# A helical minibinder against an anchovy cystatin-B-like protein

A site built largely from loops rich in glycine and small aliphatic residues poses an awkward chemical problem. It offers few large side chains to grip, and any backbone polar group that a binder covers needs a partner to replace water. The cystatin-B-like protein of Engraulis encrasicolus presented such a site to a three-helix minibinder of 63 residues.

Target sequence: MAGGLGNVQDVTADIEAFCKEVKSTVEKHANKAYDVYTPKAFREQVVAGSNYFVKVHVGGEEYIHLRLFQDLPCNGGKREVHSLATNKTAADEILYF

Starting binder: GRYVSKETAYRIFDYIYERSPELYYRVARMVKEKAAEEGLNADEFYELIYRLAREYLRYLIAN

Predicted complex (target, then binder):
């Protein structure tokens, strides 16, 4: 197990809000507009702050995985997109990347 | 140094997960809550993981 990485969880309101906040950044990195963009599940890695690995449905059979970072409150609690994995399917497990 | 490394903290934390996922999540929640309440920096965050994980590991071994 990657250090501090938890099990798959259903999305929460906070994760949905985070994903919505960063949607334009995700689209820029993917060079693609997503008319469907629905977070489905996530895993959290307990780091100084939090890493979230989120499975997002983007239409049809296509999914993407996001690596999102929430910094510690002492650093201002910044929210960032650290990585994007495209061309995923519903069956692809959320893995560390 | 006075602070444990991130790697050392994770080694014991992952060991707890292997024995008791419930306890792992409890420790994780406590560390995140404390970090928010006290404004812990990265070094303090990992030190707290290590100290709590060691404390609760004794309960796992005793049971």

All structures and outcomes here were computed, by modelling each interface and assessing the model, and none was measured. Each mutant was made from the incumbent, the best design up to that point, and compared with it. Residues belong to the binder unless marked as the target's.

## Around the target's N-terminal segment and valine loop

In the starting model, Y10, F13, D14, Y17, Y24 and Y25 lined the target's N-terminal segment from G3 to N7. Y10, F13, F45 and Y46 surrounded the target's V46–A48 loop, and K32 formed a salt bridge with target E44.

When the binder took on A28K and N41H, its predicted engagement with the target was impaired. A28, on helix 2, had only grazed target V46, and the loop residue N41 had brushed target L72 and C74. The mutant could not be placed reliably on the target. A long, charged lysine may have fitted poorly beside the valine, but its effect was not separated from the histidine's.

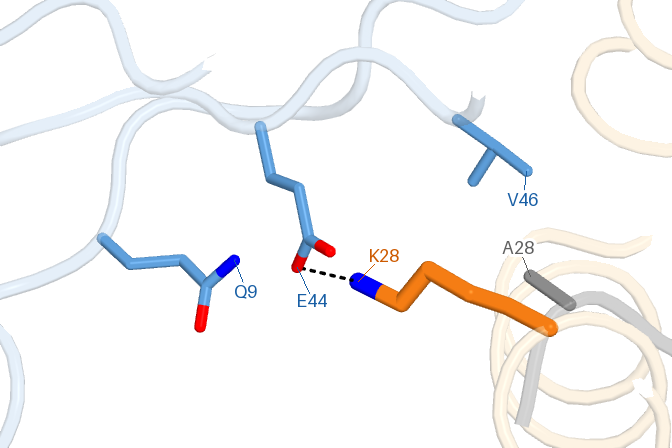
A28K near target Q9, E44 and V46, with the old side chain in gray, the new one in orange and the target's residues in blue. These views use one predicted model apiece and draw its polar contacts as dashes; the description keeps to bonds found in a majority of the models.

With F13I, Y24F, K32L and I49M, the complex was predicted to form less readily. F13 had rested against target G4 and V46, and I49 had just reached that valine. Y24 had hydrogen-bonded to the backbone of target G4 and L5. No dependable binding arrangement emerged, but phenylalanine lacks the tyrosine hydroxyl and leucine cannot form the salt bridge to target E44, so lost polar contacts were a plausible cause.

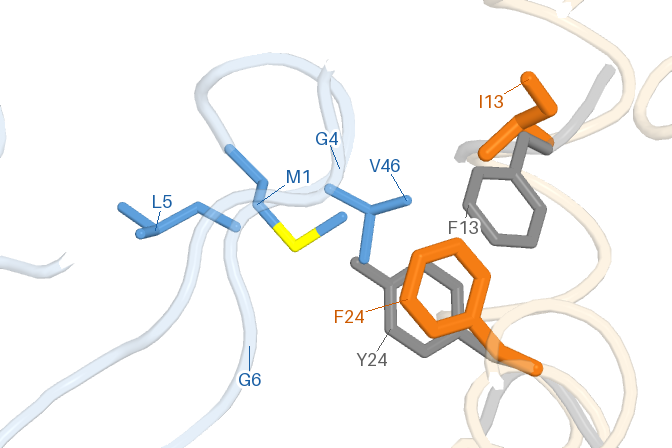
Y24F and F13I, laid onto the incumbent's pose, with target M1, G4, L5, G6 and V46.

Introducing D14E, A28I, A36I and Y46T lowered the binder's predicted affinity. D14 had bonded to the backbone of target G4, while Y46 had covered target V47 and A48 and bonded to the latter's backbone. The replaced alanines had lain at the fringe, near target V46 and P73. Threonine was probably too short to stand in for tyrosine, although the mutant's position was too uncertain to check this. The starting design remained the incumbent.

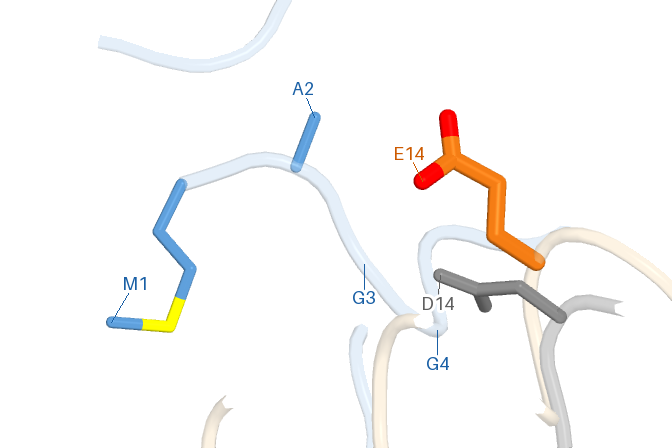
D14E beside target M1, A2, G3 and G4.

Introducing Y10Q and F13L into helix 1 increased the predicted affinity, and this mutant became the incumbent. Q10 kept the tyrosine's packing against target G3 and G4 and its hydrogen bond to the backbone of target V46, and added a bond to the backbone of target G3. A flexible amide, able to donate and accept hydrogen bonds, plausibly suited this exposed main chain. L13 held target V46 but let go of target G4. Y24 also gained contact with that valine, while Y25 lost its packing against target G6. Either substitution could have supplied the gain.

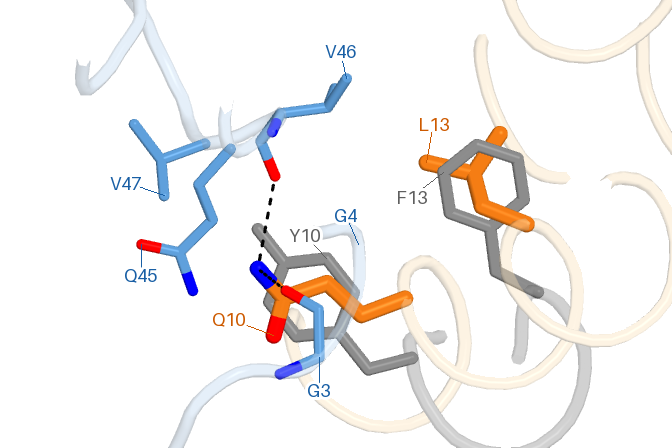
Y10Q and F13L with target G3, G4, Q45, V46 and V47.

Once the binder took on K6P and T8E, its modelled engagement was enhanced, and both were carried forward. K6 had skimmed target V47, but T8, P6 and E8 made no lasting contact. Elsewhere, L13 picked up target G4, Y25 added packing and a hydrogen bond with target N7, and Q10 lost its bond to target V46. Proline and glutamate often suit the start of a helix, so the benefit may have been indirect.

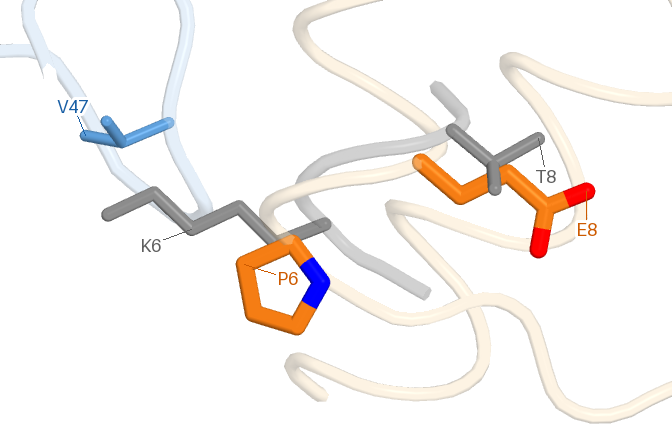
K6P and T8E with target V47.

After K32E and F45L, the complex was expected to form far less readily, and no trustworthy placement was found. Glutamate put a negative charge where K32 had paired with target E44. Leucine replaced a ring that had spanned target V46, V47, A48 and L72. Charge repulsion and reduced hydrophobic cover were both reasonable explanations.

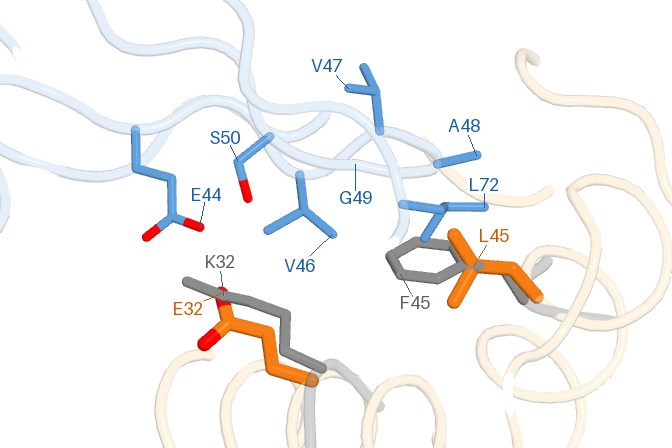
F45L and K32E, superimposed on the incumbent's pose, with target E44, V46, V47, A48 and L72.

## Helix 1 and positions behind the contact surface

Introducing L13F, I16V, A42S and A53S lowered the computed affinity. The restored F13 met target V46 but lacked the leucine's contact with target G4. S42, like the alanine before it, only brushed target A48 and L72, and positions 16 and 53 stayed out of steady contact. The result fitted a preference for leucine at position 13, though such small contact changes did not establish a cause.

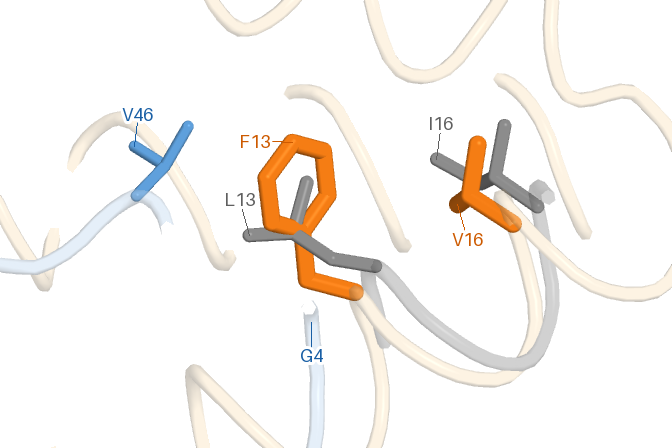
L13F and I16V with target G4 and V46.

Introducing Q10S and D14H left the predicted affinity about unchanged, and the incumbent was retained. In that design Q10 simply lay against target G3, whereas S10 also reached target M1 and bonded to the glycine's backbone. H14 gave up the aspartate's packing against target G3 and its backbone bond to target G4. A gain at one position may have offset a loss at the other.

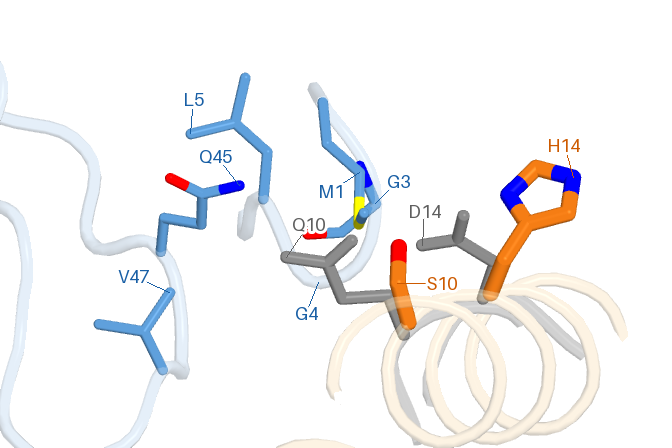
Q10S and D14H with target M1, G3, G4 and L5.

When the binder took on I16V and L48A, its predicted engagement was enhanced, giving a new incumbent. Neither position had a steady target contact before or after. However, Q10 recovered its bond to the backbone of target V46, K32 gained a hydrogen bond to target S50, and I49 settled against target V46, while L13 lost target G4. The smaller side chains may have let the helices adjust against the valine loop.

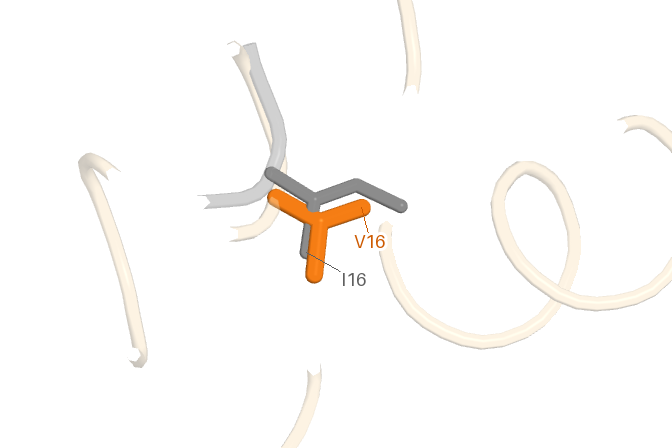
I16V, with no target residue near enough to be drawn.

With Q10Y, V16I, I49L and L57R, the complex was predicted to form far less readily. Y10 lay against target M1, G3 and G4 and kept the backbone bond to target V46, but lacked the glutamine's bond to target G3. L49 maintained contact with target V46, and positions 16 and 57 had no steady partner. Meanwhile L13 and Y24 lost their packing against that valine, and D14 its bond to target G4. The bulky tyrosine may have displaced its neighbors, though it was not tested alone.

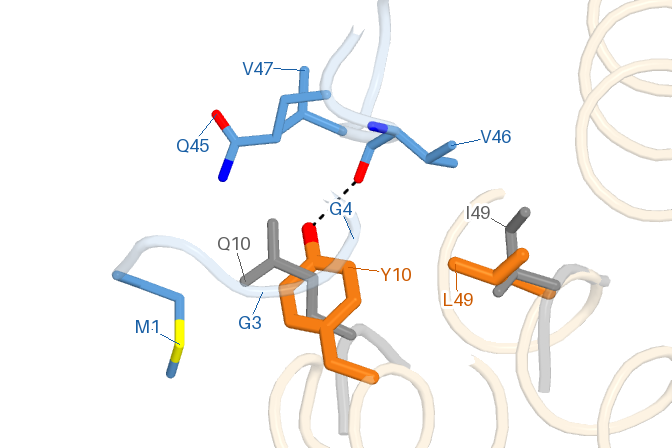
Q10Y and I49L with target M1, G3, G4 and V46.

## The tyrosines of helices 2 and 3

Introducing Y24M and A42W sharply lowered the predicted affinity. Y24 had bonded to the backbone of target G4 and G6 while lying against both glycines and target V46. Methionine offers neither a flat ring nor a hydroxyl. Tryptophan may also have been too large where A42 had grazed target A48 and L72. The mutant had no reliable modelled position to support either explanation.

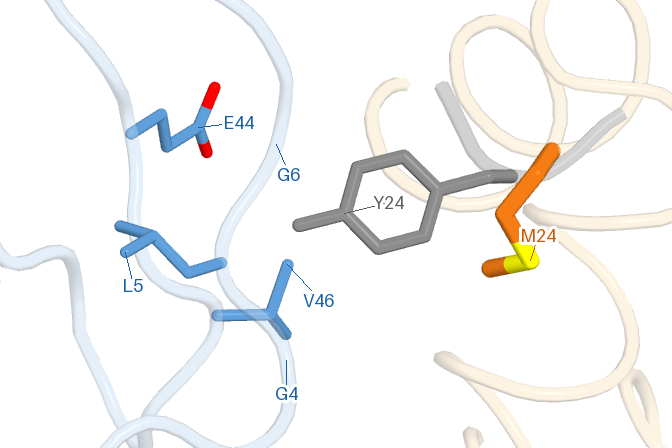
Y24M, overlaid on the incumbent's pose, with target G4, L5, G6, E44 and V46.

Introducing D14L, Y25F, A36V and G39S greatly decreased the computed affinity. L14 lost the aspartate's contacts with target G3 and G4. F25 still touched target Q9, but lost the tyrosine's hydrogen bonds and packing with target N7. Q10 also slipped off target G4, and Y24 lost its bond to target G6. V36 gained packing against target P73, and position 39 stayed marginal to target C74. The added nonpolar contact apparently could not make up for a loosened polar network along the target's N-terminal segment.

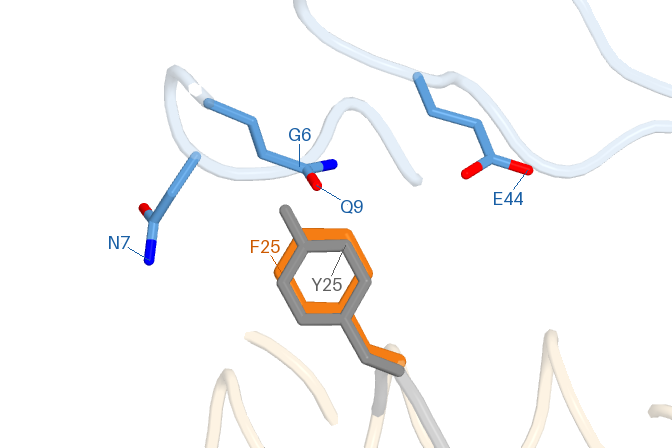
Y25F with target G6, N7, Q9 and E44.

When the binder took on D14R and Y46W, its modelled engagement was severely impaired. R14 kept none of the aspartate's contacts. W46 extended its packing to target V46 as well as V47 and A48, but lost the tyrosine's bond to the backbone of target A48. Q10 no longer lay against target G3 and G4, and Y24 again lost its bond to target G6. Here too, broader hydrophobic contact seemed a poor exchange for backbone hydrogen bonds.

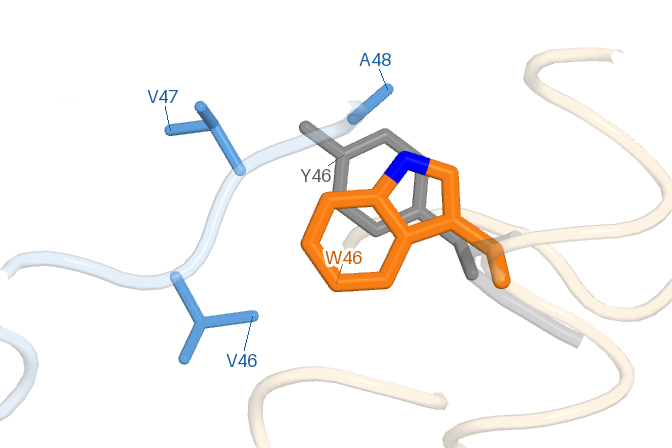
Y46W with target V46, V47 and A48.

After L13I, Y24R, Y25K and A36P, the complex was expected to form far less readily, and its geometry was uncertain. The tyrosines had covered target G4, G6, N7 and Q9, L13 had met target V46, and A36 had skimmed target P73. Flexible cations were probably poor replacements for the rings, and proline may have distorted helix 2. The incumbent stood.

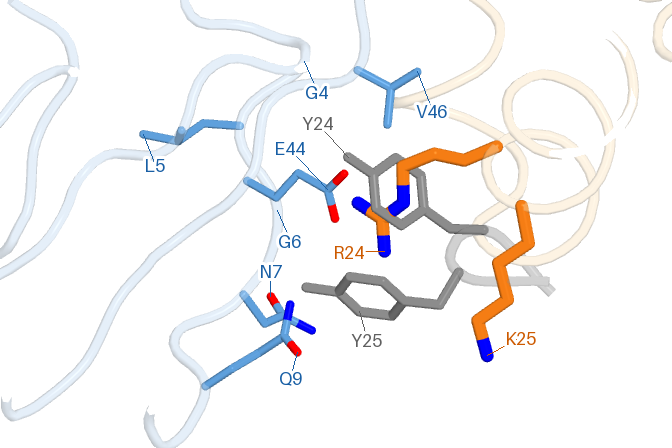
Y24R and Y25K with target G4, L5, G6, N7 and Q9.

## Helix 3 and the rim of the interface

Introducing I49L, R51E, R54M and R58E raised the predicted affinity, and all four were carried forward. L49 lay against target V46 as isoleucine had, and the other positions made no steady target contact in either form. The contacts therefore did not explain the gain, although replacing the arginines may have eased charge repulsion within helix 3. The result also made I49L a less likely culprit in the earlier mutant that carried it.

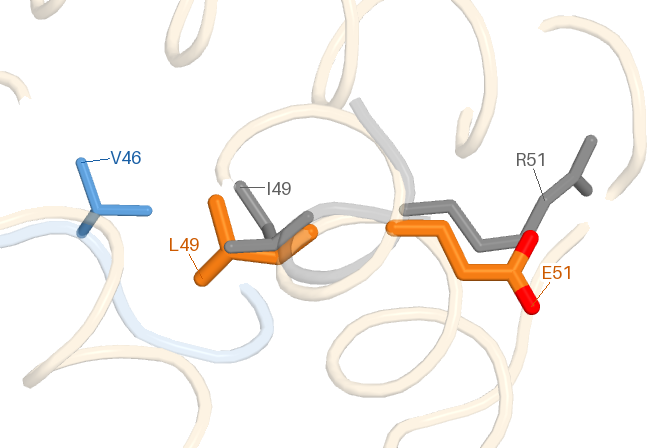
I49L and R51E with target V46.

Introducing Y17L alone increased the predicted affinity, and this mutant replaced the incumbent. Y17 had bonded to target N7 in the starting design but by now only grazed target G6 and N7. L17 touched those residues and target L5 just as lightly. D14 lost its packing against target G3, and Y25 kept only its backbone bond with target N7. The smaller side chain may have fitted the rim more easily, but the contacts gave no clear reason.

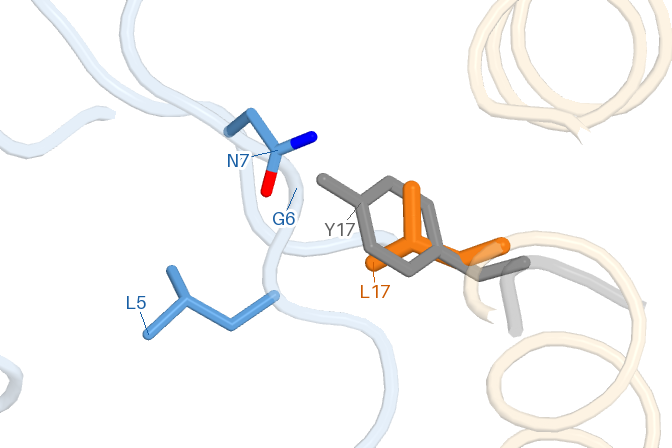
Y17L with target L5, G6 and N7.

## The interface as a whole

The Y17L mutant was the best design overall, with far better predicted binding than the start. It carried K6P, T8E, Y10Q, F13L, I16V, Y17L, L48A, I49L, R51E, R54M and R58E, and its interface was modelled with confidence.

Final binder: GRYVSPEEAQRILDYVLERSPELYYRVARMVKEKAAEEGLNADEFYEALYELAMEYLEYLIAN

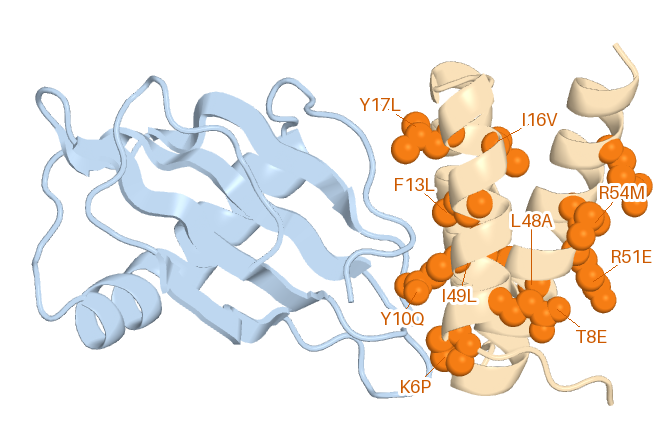
The final complex, with the target in pale blue, the binder in pale orange and side chains that differ from the start as orange spheres.

The predictions favored a binder that supplied hydrogen-bonding partners to the target's exposed backbone. Q10 served target G3 and V46, and D14 served target G4. Y24 bonded to the main chain of target G4, G6 and E44, Y25 to that of target N7, and Y46 to that of target A48. This pattern called for a slim polar side chain at position 10, preferably aspartate at 14, and tyrosines at 24, 25 and 46, although serine at 10 with histidine at 14 was tolerated.

They also favored nonpolar cover for the target's valine loop, with L13 and L49 against target V46 and the ring of F45 extending to target L72, alongside a positive K32 opposite target E44. Leucine was preferred to tyrosine at position 17, and positions outside the contact surface were worth varying. The changes to avoid, all inferred from mutants with several substitutions, were removing the hydroxyls or rings of the backbone-binding tyrosines, removing or reversing the charge at 32, shrinking F45, and adding bulk at 10, 28 or 42.